The target was a type II toxin-antitoxin system HicB family antitoxin from Erysipelotrichaceae.

Target sequence: MATYPVVVTKEGRMFVVLFPDFNGMSAFGETFEKALDKGADALKATLRLLKRDGEKFPRASDAKRLDLVKILRERSLNPAQETRITAISVDVDS

Starting nanobody, numbered sequentially rather than by an antibody scheme: QVQLVESGGSLVQPGGSLRLSCAASGRLFGIANMGWFRQAPGKEREFVAAINWSGDSTNYADSAKGRFTLSRDNTKNTVYLQMNSLKPDDTAVYYCAARLGFEVTPLKVLYAYWGQGTQVTVSS

Structure prediction before any mutation:
């Protein structure tokens, strides 16, 4: 079981999920729940690849210390009223 | 840590063809979704096409369907955009972009890595 914080915000009609600990990883969906589900799929696939290749998993950031403004600005995103921090957990071995 | 370099932009006549290349470097290219975007003078950067890491899923903007084909060669860490039946409206700077994610997407804000662009000009 691996757990990472994520930032979820809205862009147009889509919810966007950003992974502070995985440079370049993102997910999206038409609802908050769908976006998180797609994020879990992406996270699991990435961790399985790292494990297959013998690579270390990134250390998970402390959610309370994330700089939301910097994270969103790097992607040209502005905070939406529905912006929040949550976590995604996946079981790499299942 | 993904770096992208586009090449192949040129001046071509209407109805002509051109192939753009995007060479990628970095450890995670093999799981990156790759996209092409373009920006014409006075317009916002717009989606053209995207392909997933296995090459088995693609998405094309309506303006590209039937004329453009995106492919990738993971042994060379390169994606190719074959552009046929070119029109003056295809004139733009073409940008390669990359993201790590499950699905291909037209949403430019999801792409973390960008090349410097290559100019395509379609003019008689």
């Amino acid at each position: 079981m691996a757990t990472y914080p994520v930032v979820v915000t809205k862009e147009g009609r889509m919810f966007v999920v950003l992974f502070p600990d995985f440079n370049g990883m993102s997910a999206f969906g038409e609802t908050f729940e769908k976006a998180l589900d797609k994020g879990a799929d992406a996270l699991k696939a990435t961790l399985r690849l790292l494990k297959r290749d013998g690579e270390k998993f990134p250390r998970a950031s402390d959610a309370k210390r994330l700089d939301l403004v910097k994270i969103l600005r790097e992607r040209s995103l502005n905070p939406a009223q529905e912006t929040r921090i949550t976590a995604i957990s996946v079981d790499v071995d299942s | 840590q993904v770096q992208l370099v586009e090449s192949g932009g040129s001046l071509v006549q209407p109805g002509g063809s051109l192939r753009l290349s995007c060479a990628a470097s970095g450890r995670l290219f093999g799981i990156a979704n790759m996209g092409w975007f373009r920006q014409a003078p006075g317009k916002e950067r717009e989606f053209v096409a995207a392909i997933n890491w296995s090459g088995d899923s693609t998405n094309y903007a309506d303006s590209a369907k039937g004329r453009f084909t995106l492919s990738r060669d993971n042994t060379k860490n390169t994606v190719y955009l074959q552009m046929n039946s070119l029109k003056p409206d295809d004139t733009a700077v073409y940008y390669c972009a990359a993201r790590l994610g499950f699905e291909v997407t037209p949403l430019k804000v999801l792409y973390a890595y960008w090349g410097q662009g290559t100019q395509v000009t379609v003019s008689s």

All structures and changes in binding described here came from prediction, not experiment.

## Trial 1: Position 107

The starting nanobody served as the first template. Its CDR3 leucine 107, which rested against the target's Met14, was changed to threonine. Computed binding went down, and the variant could not be placed reliably. Threonine is shorter and more polar, so it probably covered the methionine less well.

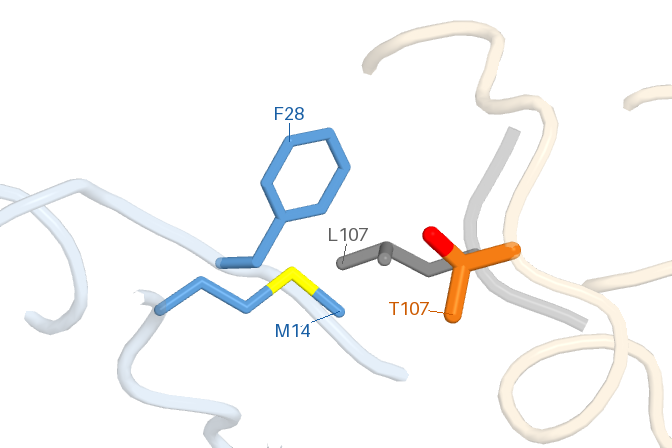
Leucine 107 to threonine near target Met14 and Phe28, with the old side chain gray, the new one orange and target residues blue. Here and below, any dashes link polar atoms that lie close in one sampled model; the text follows the consensus of the predictions, so the two can differ.

## Trial 2: Position 99

Changing CDR3 arginine 99 to glycine removed a residue that hydrogen-bonded to the target's Ser26, including its backbone. The substitution was computed to be unfavorable. No dependable pose emerged, but glycine has no side chain to make such bonds and may also have loosened the loop.

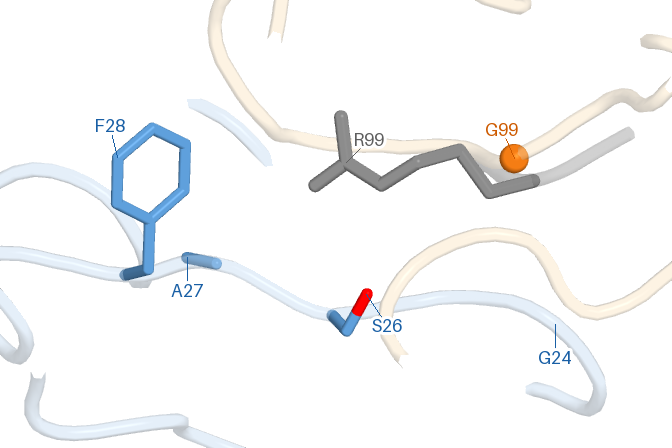
Arginine 99 to glycine near target Gly24, Ser26, Ala27 and Phe28.

## Trial 3: Positions 31 and 110

CDR1 isoleucine 31, which touched target Leu49, went to arginine, and CDR3 leucine 110 went to phenylalanine. Leu110 had lain against target Val16, Ser26 and Phe28, its backbone bonding to Ser26 and Arg75. Computed binding fell, leaving the pose uncertain. Either a charge beside a leucine or a bulky ring in a snug site could have been responsible.

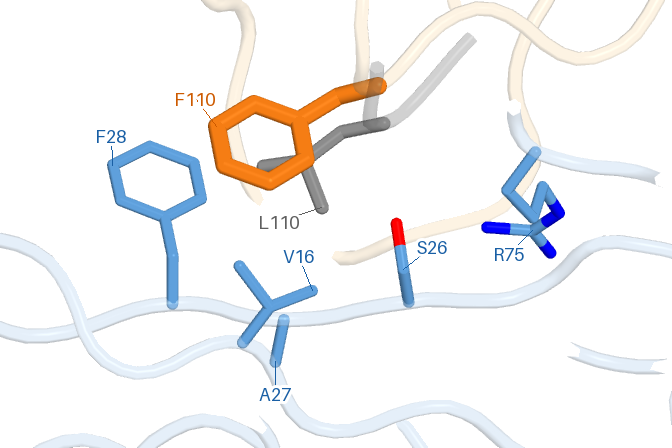
Leucine 110 to phenylalanine near target Val16, Ser26, Ala27, Phe28 and Arg75.

## Trial 4: Positions 100, 110 and 112

Leucine 110 to phenylalanine returned, joined by leucine 100 to isoleucine and alanine 112 to aspartate. Leu100 had paired its backbone with target Gly24 and Ser26 and leaned on Gly24 and Met25, while Ala112 sat against Gly24. The set was computed to be unfavorable and gave no trustworthy complex. Crowding was one possibility, as was the cost of burying aspartate against Gly24.

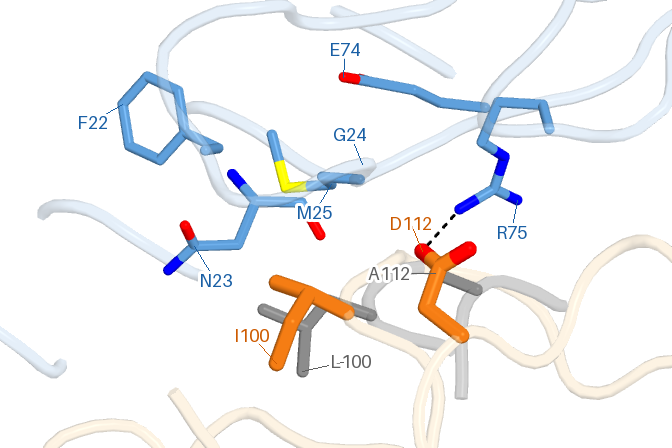
Leucine 100 to isoleucine and alanine 112 to aspartate near target Phe22 through Met25, Glu74 and Arg75.

## Trial 5: Positions 31, 33 and 99

This trial combined isoleucine 31 to phenylalanine, asparagine 33 to aspartate and arginine 99 to glycine. Ile31 had touched target Leu49, Arg99 had bonded to target Ser26, and Asn33 had no stable partner. Computed binding dropped, and the placement was unclear. Gly99 had already been unfavorable alone, so little could be concluded about the CDR1 substitutions.

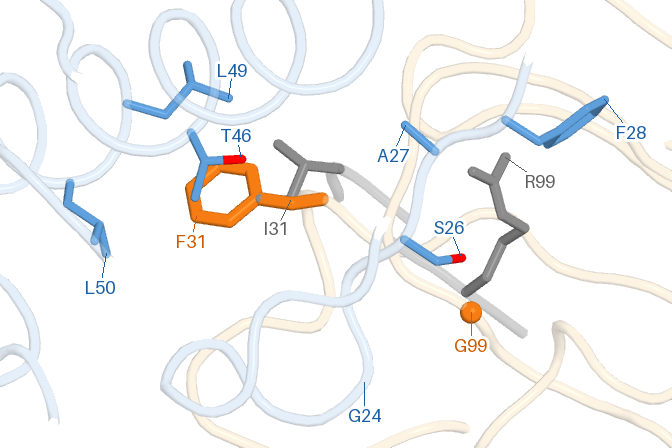
Isoleucine 31 to phenylalanine and arginine 99 to glycine near target Gly24, Ser26, Ala27, Phe28, Thr46, Leu49 and Leu50.

## Trial 6: Positions 100, 105 and 109

Leucine 100 went to alanine, threonine 105 to leucine and valine 109 to aspartate. On the target, the old residues had met Gly24 through Ser26, Phe28, and Glu11 and Leu77, respectively. Computed binding went down sharply, with no reliable pose. Aspartate between a glutamate and a leucine was a plausible cause, though it was not tested alone.

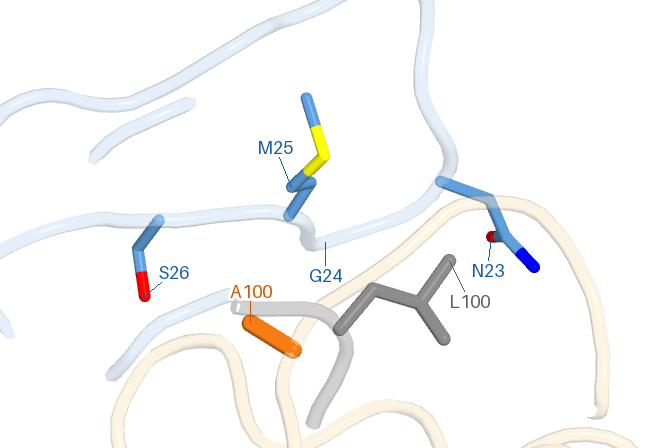
Leucine 100 to alanine near target Asn23, Gly24, Met25 and Ser26.

## Trial 7: Positions 110 and 113

Leucine 110, in the target's Val16 and Phe28 site, became isoleucine, and tyrosine 113 became histidine. Tyr113 had covered target Asn23 and Gly24 and hydrogen-bonded to the Asn23 backbone. The pair was computed to be unfavorable. The binding mode was unresolved, so an awkward fit of branched isoleucine could not be separated from the loss of tyrosine.

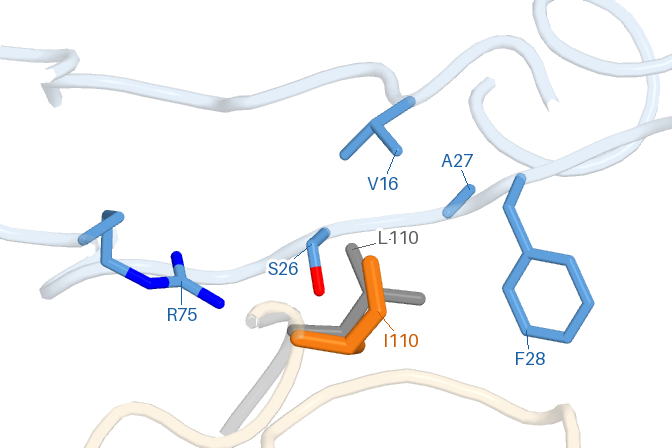
Leucine 110 to isoleucine near target Val16, Ser26, Ala27, Phe28 and Arg75.

## Trial 8: Positions 27, 104 and 105

The substitutions were arginine 27 to asparagine, valine 104 to serine and threonine 105 to arginine. Arg27 had formed a salt bridge with target Glu55, Thr105 rested on target Phe28, and Val104 only grazed that ring. Computed binding fell steeply, and no convincing pose remained. Losing the ion pair or putting a long, charged side chain by Phe28 may have contributed.

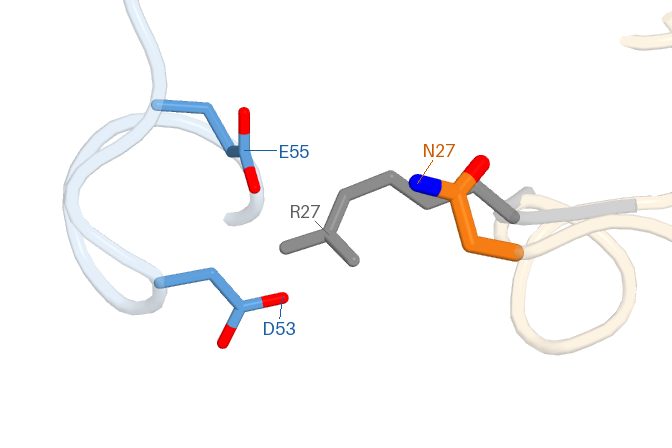
Arginine 27 to asparagine near target Asp53 and Glu55, with the variant laid onto the earlier design's pose.

## Trial 9: Positions 110 and 113

Leucine 110 was changed to proline and tyrosine 113 to serine, altering the contacts with target Val16, Ser26 and Phe28 and with target Asn23 and Gly24. Computed binding went up greatly, and this variant became the template.

Pro110 kept the Val16 contact and the backbone bonds to Ser26 and Arg75, while Ser113 made no lasting contact. Target Glu11 gained backbone hydrogen bonds from the binder's Lys108 and Val109 and a contact with Leu107. Binder Ile31 lost Leu49, and Leu100 lost Gly24. Proline restricts the backbone in a way leucine, isoleucine and phenylalanine cannot, so it may have held the loop facing Glu11, although the serine's share was unknown.

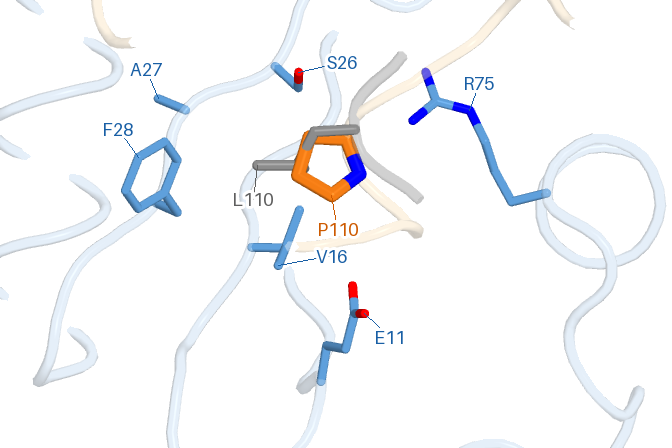
Leucine 110 to proline near target Glu11, Val16, Ser26, Ala27, Phe28 and Arg75.

## Trial 10: Positions 29 and 104

CDR1 phenylalanine 29, lying against target Asn23 and Leu50, went to lysine, and valine 104, at the edge of target Phe28, went to leucine. Together they were computed to be strongly unfavorable, and the pose became doubtful. A charge beside Leu50 or extra bulk in CDR3 might have been at fault.

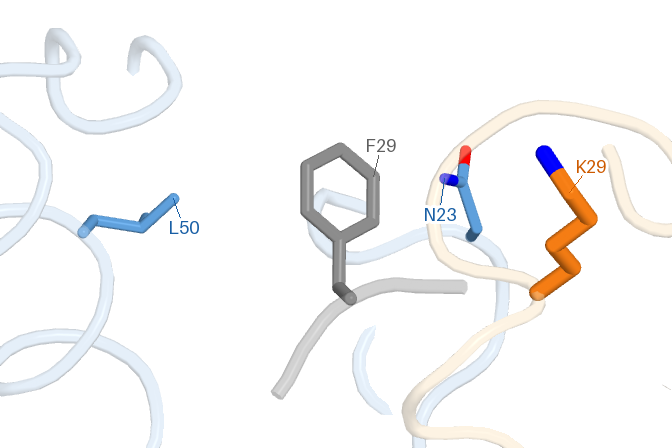
Phenylalanine 29 to lysine near target Asn23 and Leu50, with the variant laid onto the earlier design's pose.

## Trial 11: Positions 33, 100 and 102

Asparagine 33 went to alanine, leucine 100 to asparagine and phenylalanine 102 to tyrosine. Asn33 had no steady partner, Leu100 met target Met25 and the Ser26 backbone, and Phe102 lay along target Asp41, Ala42 and Ala45. Computed binding went down a long way. With no credible pose, the contacts offered no explanation.

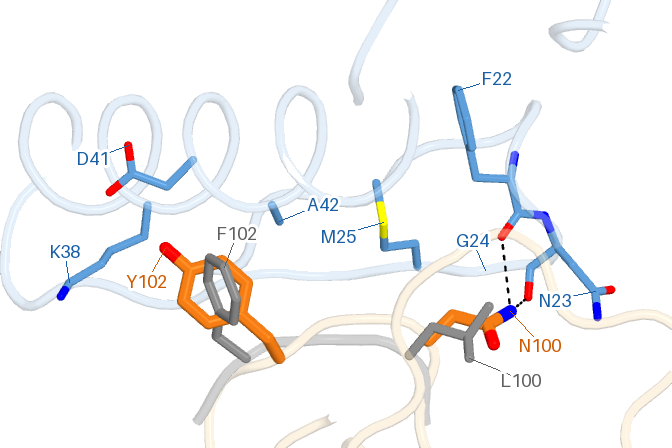
Leucine 100 to asparagine and phenylalanine 102 to tyrosine near target Phe22 through Met25, Lys38, Asp41 and Ala42.

## Trial 12: Positions 29, 100 and 113

Leucine 100 to asparagine appeared again, now with phenylalanine 29 to histidine and serine 113 to phenylalanine. Phe29 had touched target Asn23 and Leu50, Leu100 had met Met25 and Ser26, and Ser113 had no firm contact. The combination was computed to be favorable and became the template.

Asn100 kept those contacts and regained the backbone pairing with target Gly24, Phe113 covered Asn23 and Gly24, and His29 merely brushed Leu49. A better hold on this target loop probably outweighed the lost CDR1 contacts, though no single substitution could be credited.

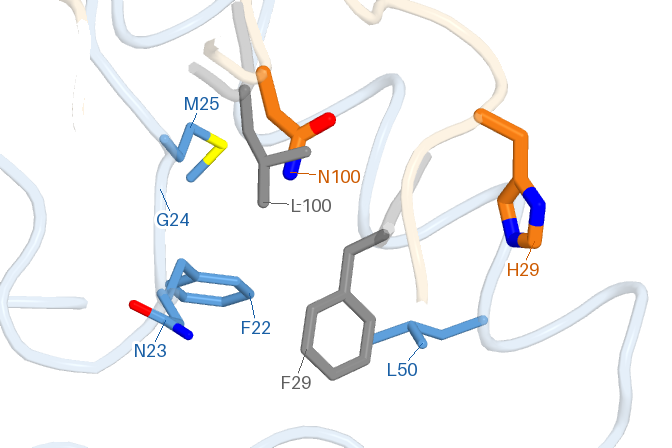
Leucine 100 to asparagine and phenylalanine 29 to histidine near target Phe22 through Met25 and Leu50.

## Trial 13: Position 102

Phenylalanine 102, against target Asp41, Ala42 and Ala45, was changed to tyrosine alone. Computed binding stayed about level, and the template was kept. Tyrosine touched the same residues, and its hydroxyl apparently added nothing.

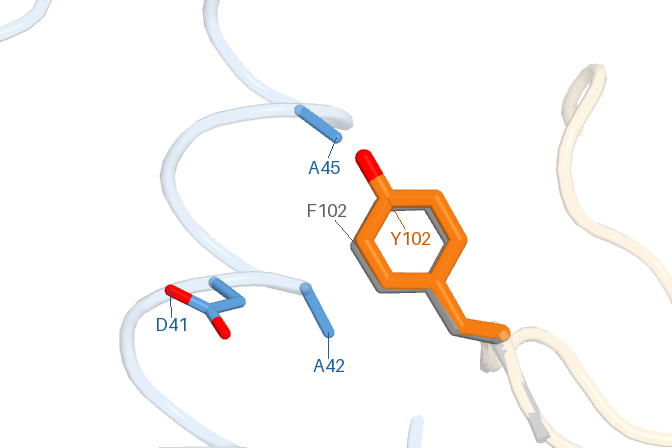
Phenylalanine 102 to tyrosine near target Asp41, Ala42 and Ala45.

## Trial 14: Positions 107 and 110

Leucine 107, touching target Glu11, Met14 and Phe28, went to phenylalanine, and proline 110, bonded to Ser26 and Arg75 beside Val16, went back to leucine. Computed binding dropped sharply.

Phe107 lost Glu11, and Leu110 reached Phe28 but lost the Arg75 bond. The binder's Lys108 and Val109 lost their backbone bonds to Glu11, and Val109 left Val16. Those bonds had arrived with Pro110, supporting the idea that proline shaped the loop, though the larger ring at 107 could also have displaced it.

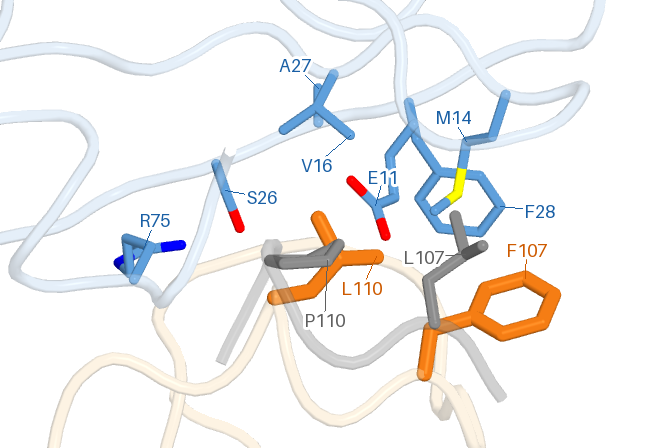
Proline 110 to leucine and leucine 107 to phenylalanine near target Glu11, Met14, Val16, Ser26, Ala27, Phe28 and Arg75.

## Trial 15: Positions 99 and 100

Arginine 99 became aspartate, and asparagine 100 returned to leucine. Arg99 had bonded to target Ser26 and leaned on Phe28, while Asn100 met Gly24 through Ser26. This was computed to be highly unfavorable, with no settled pose. Leucine had served in earlier templates, so suspicion fell mainly on aspartate, which, like glycine, lacks arginine's reach and hydrogen-bond donors.

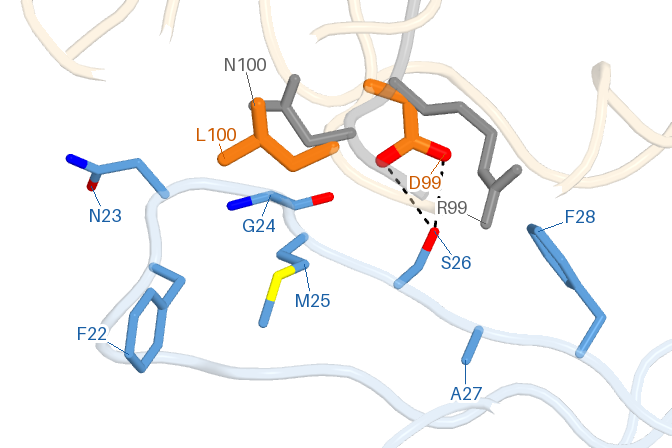
Asparagine 100 to leucine and arginine 99 to aspartate near target Phe22 through Phe28.

## Trial 16: Positions 102 and 107

Phenylalanine 102, by target Asp41, Ala42 and Ala45, went to glutamine, and leucine 107, by target Glu11, Met14 and Phe28, went to isoleucine. Computed binding fell heavily, and the complex could not be modelled dependably. Position 107 may have needed leucine's particular shape, but losing the ring at 102 could also have mattered.

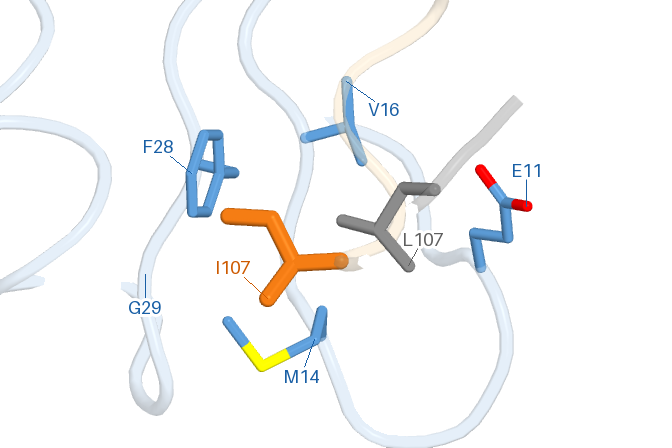
Leucine 107 to isoleucine near target Glu11, Met14, Val16, Phe28 and Gly29, with the variant laid onto the earlier design's pose.

## Trial 17: Position 33

Asparagine 33, which had no consistent target contact, was changed to alanine alone. Computed binding rose, and the substitution was kept.

Ala33 made no steady contact either, but the binder's Pro110 gained target Phe28, while Phe102 lost Ala42 and Ala45. The effect was presumably indirect, perhaps through how CDR3 settled. Every substitution from trial 11 had now proved tolerable on a later template, suggesting that context mattered.

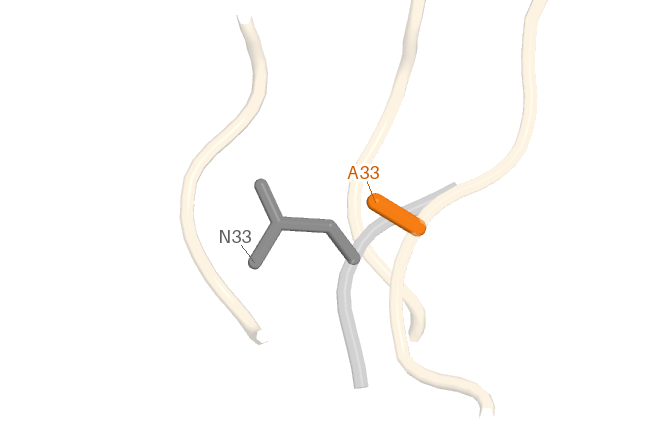
Asparagine 33 to alanine, with no target residue close enough to be drawn.

## What the predictions favored

The best design came from trial 17 and carried His29, Ala33, Asn100, Pro110 and Phe113. Its computed binding was far above that of the start, and its interface was confidently predicted.

Final sequence: QVQLVESGGSLVQPGGSLRLSCAASGRLHGIAAMGWFRQAPGKEREFVAAINWSGDSTNYADSAKGRFTLSRDNTKNTVYLQMNSLKPDDTAVYYCAARNGFEVTPLKVPYAFWGQGTQVTVSS

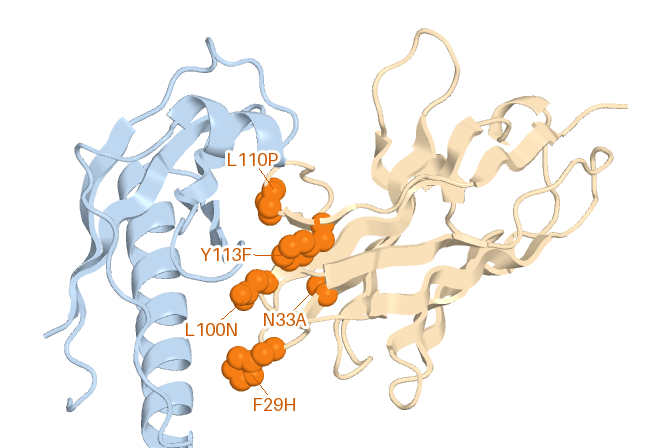
The whole final complex, with the target pale blue, the binder pale orange and side chains that differ from the start as orange spheres.

CDR3 carried the interface. The predictions favored a long hydrogen-bond donor, Arg99, at target Ser26, with Asn100 bonding to the backbone of Phe22, Asn23 and Ser26. The target's nonpolar patch of Met14, Val16, Phe28 and Leu77 suited the modestly sized Thr105, Leu107, Val109 and Pro110, with proline apparently positioning the binder backbone against Glu11 and Arg75. The binder's Glu103 and Lys108 formed salt bridges with target Lys38 and Glu11. Small Ala112 fitted against Gly24, aromatic Phe113 covered Asn23, and alanine was preferred to asparagine at 33.

The clearest things to avoid were glycine at 99 and threonine at 107. Other replacements at those positions, giving up Pro110, and new charges at 105, 109 or 112 also accompanied lower computed binding, but only in combination with other substitutions.